# Antibody variants against the cystatin domain of rabbit fetuin-A

How does an antibody cover a surface that mixes small nonpolar side chains with charges of both signs? This site on the cystatin fetuin-A-type domain of rabbit alpha-2-HS-glycoprotein offers a helical face where alanines lie among polar residues, beside strands and a loop that combine glutamates with an arginine. Burying such groups strips away their water, a cost that new interactions must repay.

The target sequence is: KLCPDCPLLTPLNDTRVAQAAEAALTAFNEKNNGAYLQLVEIARAQLVPLPASTYVEFTVAATDCVAKEVTDPAKCNLLADKQYGFCKATVAEKVAREEVEVTCTIFPAQPV

The starting antibody Fv is: VH: QITLKESGPTLVKPTQTLTLTCTFSGFPKVAGFGRDSWIRQPPGKALEWLASIQIYGKEVYNPSLKSRLTVTKDTSKNQVVLTMTNMDPVDTATYYCAREQVYGFGYWGQGTLVTVSS VL: DIQMTQSPSSLSTSVGDRVTITCRASQDISRWLAWYQQKPGKAPKLLIYDAKYLKSGVASRFSGSGSGTDFTFTISSLQPEDVATYFCQQDYDLPWTFGQGTKLEIK

A model of the two together, with the target as the first chain:
């Protein structure tokens, strides 16, 4: 959690929003030279009409896996010293492929 | 562990309808995330895409086979079902299910060989 | 339909050698091409996506390049476990189409 007092801006239960966040994070992890990131929560979303796409903002946490080496994400565990990040993305499903624009900022870990 | 598993008959007679089920397990959080496809490979030949369910549920079919194919998805059971009518010996192939989660088909089932003969 | 033509159809070479396989599309597909490895009796395994990016968990000896209609897949130093059929797939437009494959063997 990046801001304990910040409100959650959008409901998480819209299927398109959840799928867009997961697609964006998948795209980021595949090209990430650092730790494999897991989704923490979706902070904001907008359905964009033309061209049709979903805009999402979400928080992530680093795991003990190296993103470029992961074959089974279920085996990745969160770091004991939580390290959070914030991502913004736009996801569009085209006929043959999915197009993702994503940027993430990873914050330094804070000792307990 | 993430797995895809095809199930259904391995022997079908000409003109019969083939029904194959793909069961997804081990995926975190969002059941049904990704574009789920059926792809077949006749012995010694190239892979041929058959049908997909897109991320938001739209069905798309290979135009050359569209009249014979139906694909459906039950997200509560984590299953995708292919139905292919009027089977012919030329349809003998290994049938795979596969999931694309952005960049290509990163997840495949083991495949099931379906033989069509009298 | 976009036709994918691979060359060569088969290749026999030695451990440690550099292997190069080409794929040509019948029209411009930008960089929307993937490479797969398939061992006998097994499902394909995705190696390269978007022409040049290595899929997570894939060994760094594999690489890809190209755009438009001409694409190249390279194994920098062939290992014994690399014996397989390799094929390309375009994901530019439906129907998705695959090359017929290149069978790679070790002498």

All structures and outcomes here come from computation, with no affinity measured. Binder residues are labelled VH or VL, and numbering runs sequentially along each chain.

1. VH V102Y produces far weaker predicted binding than the starting design. The valine, in CDR-H3, rests against A23 and T26 on the target helix, whereas the tyrosine variant cannot be placed reliably. A large ring probably does not fit where this small side chain sits. Valine stays.

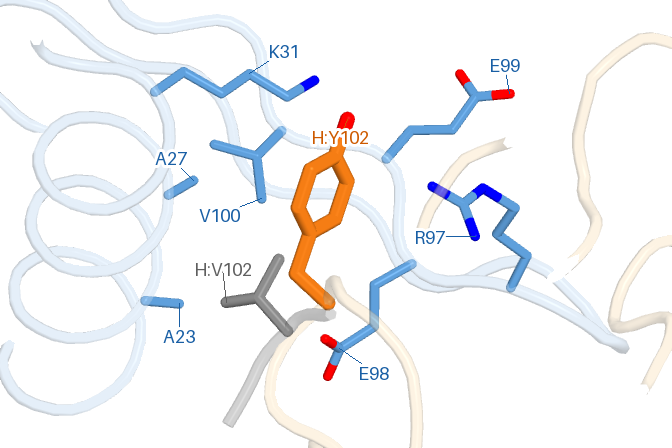
VH V102Y near target A23, A27, K31 and R97 to V100, with the old side chain gray, the new one orange and target residues blue. Only one of the repeated predictions is pictured each time, with dashes for its possible hydrogen bonds; the discussion ignores those that don't recur across predictions.

2. When evaluated, VH I55Q hurts predicted binding. In CDR-H2, isoleucine touches target Q19, E93 and E98 and hydrogen bonds to the first two through its backbone. Glutamine instead lies against target T15 and Q19. CDR-H1 gains helix contacts, but VH Q54 loses its hydrogen bond to target V95, and VH R35 and V102 each lose some packing. A looser hold on the target's strands and loop may explain the decline, and the replacement is dropped.

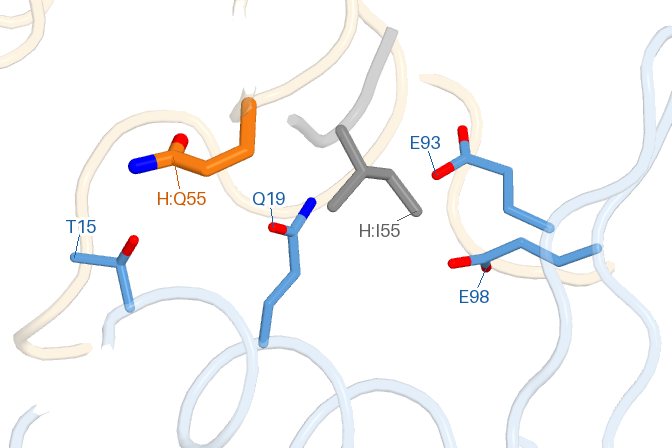
VH I55Q with target T15, Q19, E93 and E98.

3. VL Y49R, placed in the best design so far, shifts predicted binding sharply for the worse. This framework tyrosine lies against target K31, and no dependable arrangement emerges with arginine. Putting a positive charge beside a lysine is a plausible cause. The starting design remains ahead.

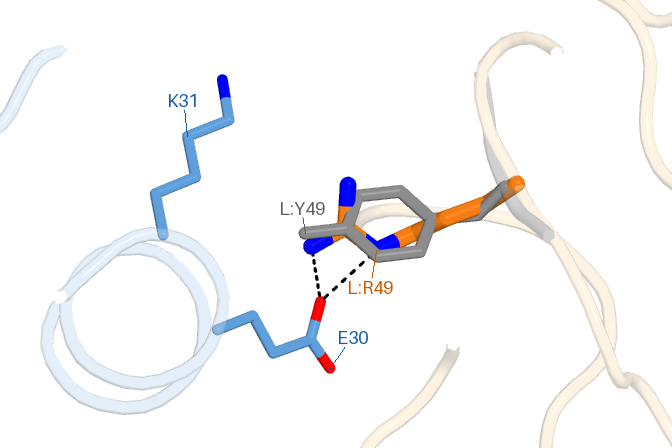
VL Y49R with target E30 and K31.

4. When VH V102K and VL K55H are modelled together, the complex is greatly destabilized. Beforehand, the valine meets target A23 and T26, and the CDR-L2 lysine forms a salt bridge with target E30. The new contacts are too uncertain to read. Burying a charge against the helix could be costly, as could giving up the salt bridge, but this design cannot separate the two. Neither replacement is kept.

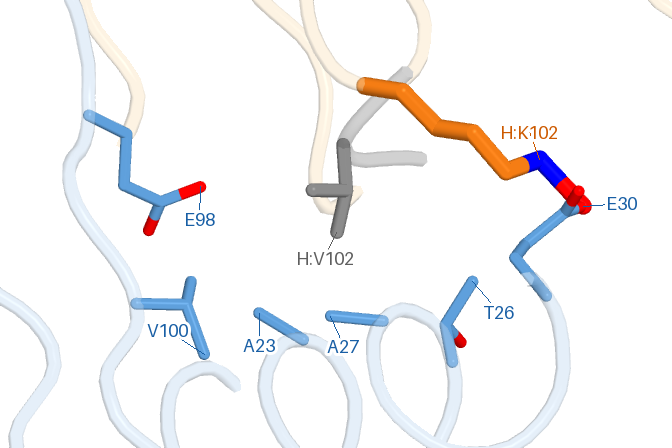
VH V102K with target A23, T26, A27, E30, E98 and V100.

5. With VH K29H and VL W32Y, the antibody is expected to bind more tightly. In CDR-H1, histidine settles against target E22, which lysine only grazes. In CDR-L1, tyrosine preserves the tryptophan's contact with target R97 and adds packing and a hydrogen bond to target E99. A ring bearing a hydroxyl seems well suited to this arginine and glutamate pair, although either replacement could account for the gain. Both carry forward.

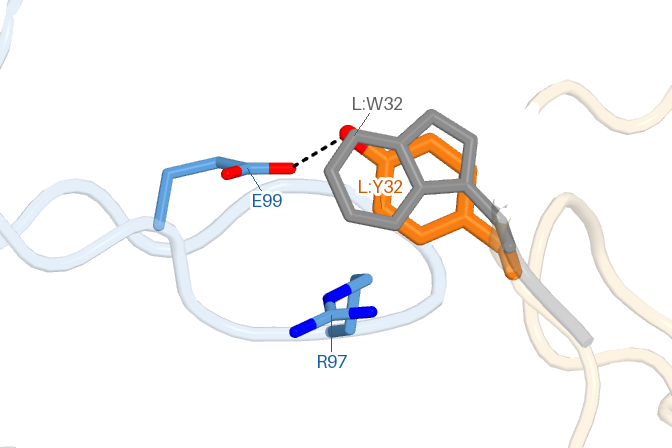
VL W32Y with target R97 and E99.

6. What VH Y103D and VH Y107H produce together is much weaker predicted binding. Of these CDR-H3 tyrosines, the first covers target A27 and E30, while the second only brushes target P73. The variant has no trustworthy binding geometry. Aspartate would remove a ring and bring negative charge near a glutamate, but the histidine may also contribute. Both tyrosines stay.

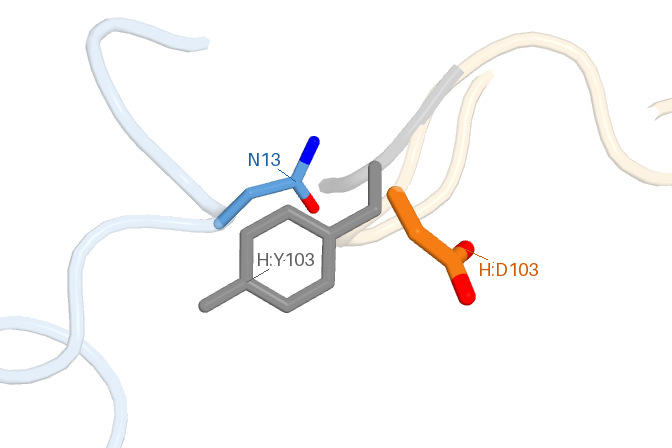
VH Y103D with target N13, the old binder superimposed on the new pose.

7. On evaluation, VH I55N helps predicted binding. In the best design so far, isoleucine touches target Q19 and E98. Asparagine instead rests against target E93 and hydrogen bonds to E98. Polarity alone cannot be the explanation, because glutamine carries the same amide and fares worse in design 2. The shorter side chain may position that amide better, though the two are tested in different backgrounds. Asparagine carries forward.

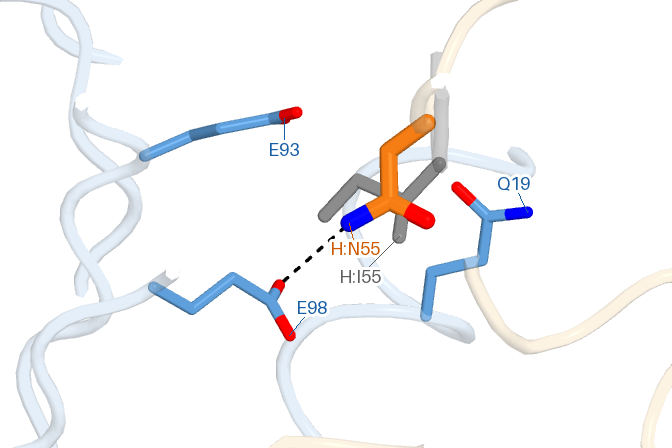
VH I55N with target Q19, E93 and E98.

8. VL W96F, placed in the best design so far, leaves predicted binding about where it is. The CDR-L3 tryptophan touches target A96 and hydrogen bonds to its backbone, while phenylalanine keeps only the packing. Some packing on target V95 and R97 also goes, but new contacts, including hydrogen bonds from VH G34 to target Q19 and VH Y56 to target E93, may compensate. Tryptophan is retained.

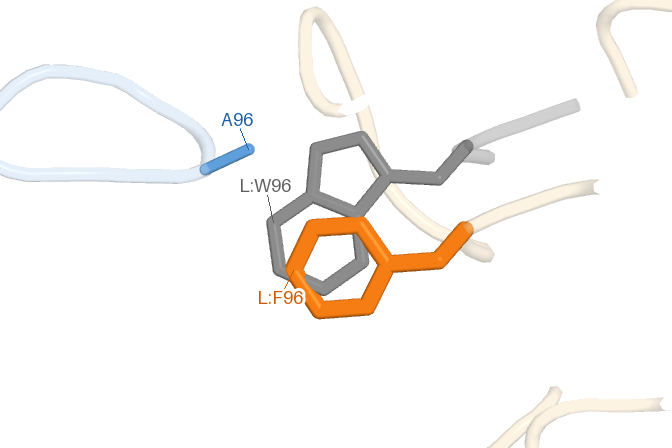
VL W96F with target A96.

9. When VH Y103F is modelled, the complex is slightly destabilized. Both rings cover target A27 and E30, so the local contacts do not explain the difference. Elsewhere, VH Q1 and Y56 gain contacts, while VL R31 comes close to the similarly charged target R97. The small penalty suggests that the ring does most of the work at this position. Tyrosine stays.

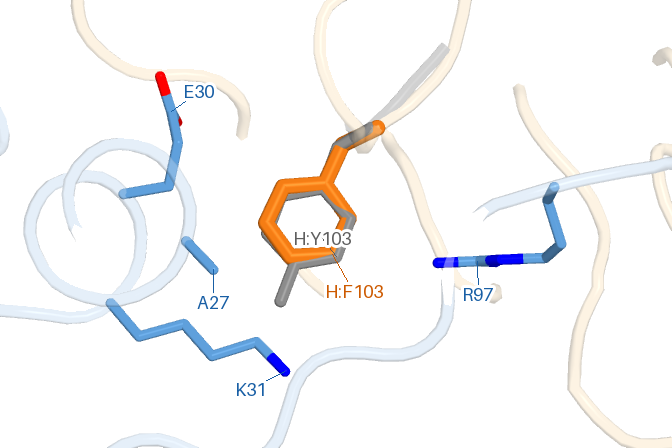
VH Y103F with target A27, E30, K31 and R97.

10. With VH Y56D and VH Y103I, the antibody is expected to bind less tightly. The CDR-H2 tyrosine lies against target R16, but aspartate finds no lasting partner despite its complementary charge. Isoleucine reaches target E30 but misses A27. Other contacts rearrange, with VH V102 exchanging target T26 for V100. Losing a broad aromatic surface at either position could be responsible, and both replacements are dropped.

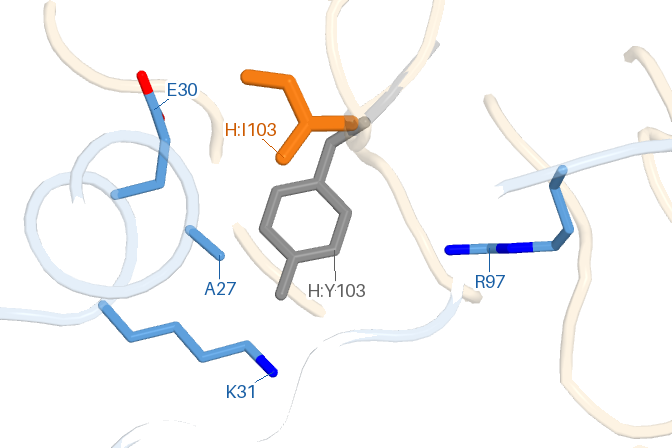
VH Y103I with target A27, E30, K31 and R97.

11. VH F33H produces essentially unaltered predicted binding. Like the CDR-H1 phenylalanine, histidine lies against target E22 and A23, and it adds hydrogen bonds to target T26 and the E22 backbone. These may only repay the cost of burying a more polar ring, since a group that bonds across an interface first gives up its bonds to water. Phenylalanine is retained.

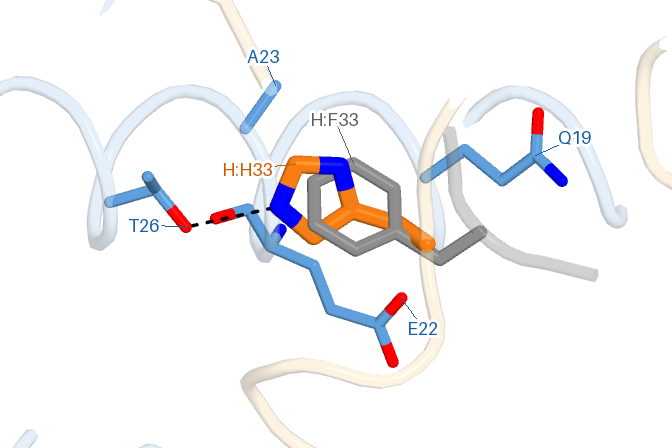
VH F33H with target Q19, E22, A23 and T26.

12. VH F33K, introduced into the best design so far, shifts predicted binding very unfavorably. Lysine abandons target E22 and A23, touching T15 and making a backbone hydrogen bond to Q19. Despite new hydrogen bonds elsewhere, VH H29 loses target E22, and VH R35 loses its hold on target A96 and R97. Read alongside design 11, this suggests that the helix accepts a flat ring, even a polar one, more readily than a flexible charged chain. The replacement is dropped.

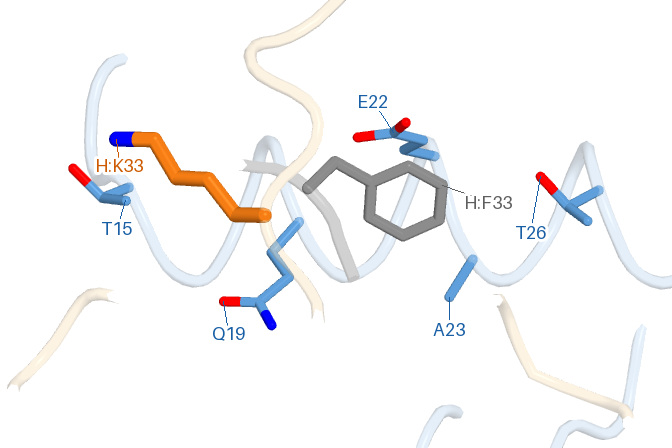
VH F33K with target T15, Q19, E22, A23 and T26.

13. When VL W96L is modelled, the stability of the complex is largely unaffected. Leucine gives up the hydrogen bond to target A96 and hardly reaches that residue, while other contacts come and go. Together with design 8, this implies that the tryptophan's contacts contribute little or are easily made up elsewhere. With no gain from leucine, tryptophan stays.

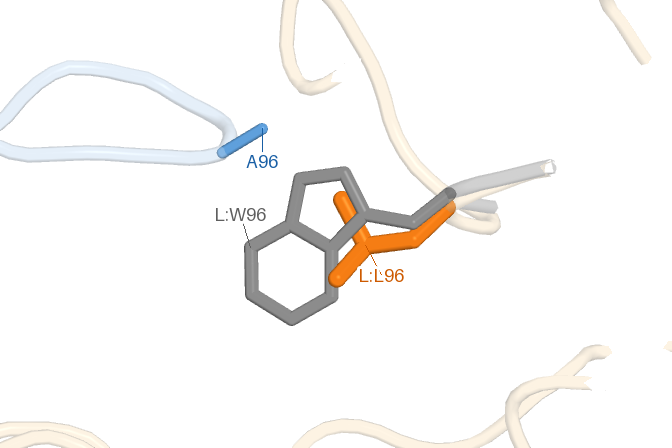
VL W96L with target A96.

14. With VH Q54K, the antibody is predicted to bind more tightly. The CDR-H2 glutamine hydrogen bonds to the backbone of target V95, whereas lysine forms salt bridges with target E93 and E98. VH Y56 also gains a hydrogen bond to target E93, and VH R35 loses its packing against target R97. A positive charge shared between neighboring glutamates probably outweighs the lost contacts. Lysine is kept.

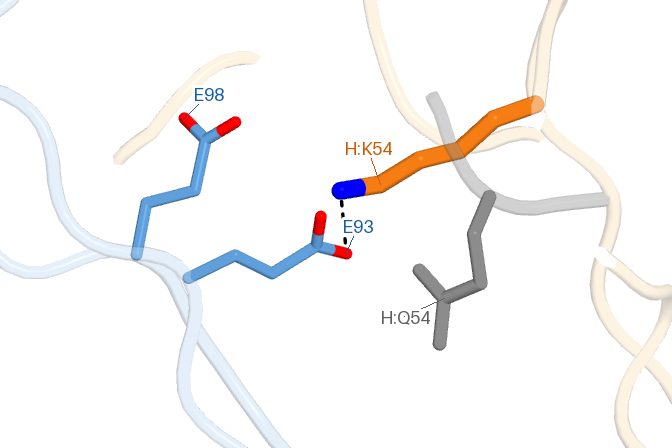
VH Q54K with target E93 and E98, the old binder superimposed on the new pose.

Design 14 is the best overall, combining VH K29H, Q54K and I55N with VL W32Y. Its predicted binding is far better than that of the start, and its interface is modelled with confidence.

Its sequence is: VH: QITLKESGPTLVKPTQTLTLTCTFSGFPHVAGFGRDSWIRQPPGKALEWLASIKNYGKEVYNPSLKSRLTVTKDTSKNQVVLTMTNMDPVDTATYYCAREQVYGFGYWGQGTLVTVSS VL: DIQMTQSPSSLSTSVGDRVTITCRASQDISRYLAWYQQKPGKAPKLLIYDAKYLKSGVASRFSGSGSGTDFTFTISSLQPEDVATYFCQQDYDLPWTFGQGTKLEIK

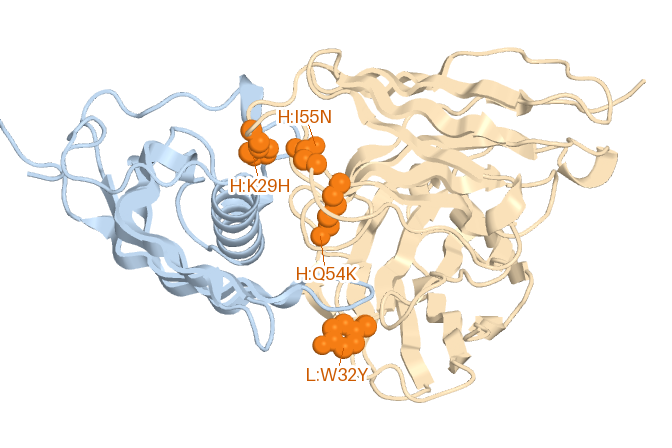
The final complex, with the target pale blue, the binder pale orange and side chains that differ from the start as orange spheres.

Along the target helix, the predictions favor a compact side chain at VH 102, a ring such as phenylalanine or histidine at VH 33, and an aromatic residue, preferably tyrosine, at VH 103. They also favor tyrosine over arginine at VL 49, beside target K31.

Near target E93 and E98, they favor lysine at VH 54 and asparagine at VH 55, although the asparagine has no steady contact once the lysine is present. VH H29 and VL Y32 are supported only as a pair. The final model also holds target R97 through salt bridges from VL D50 and D91, target E30 through VL K55, and target R16 through VH Y56, but none of these is tested alone. VL 96 is tolerant, accepting tryptophan, phenylalanine or leucine.

The predictions argue against bulk at VH 102, glutamine at VH 55 and, most broadly, replacing the side chains that pack against the helix with charged ones.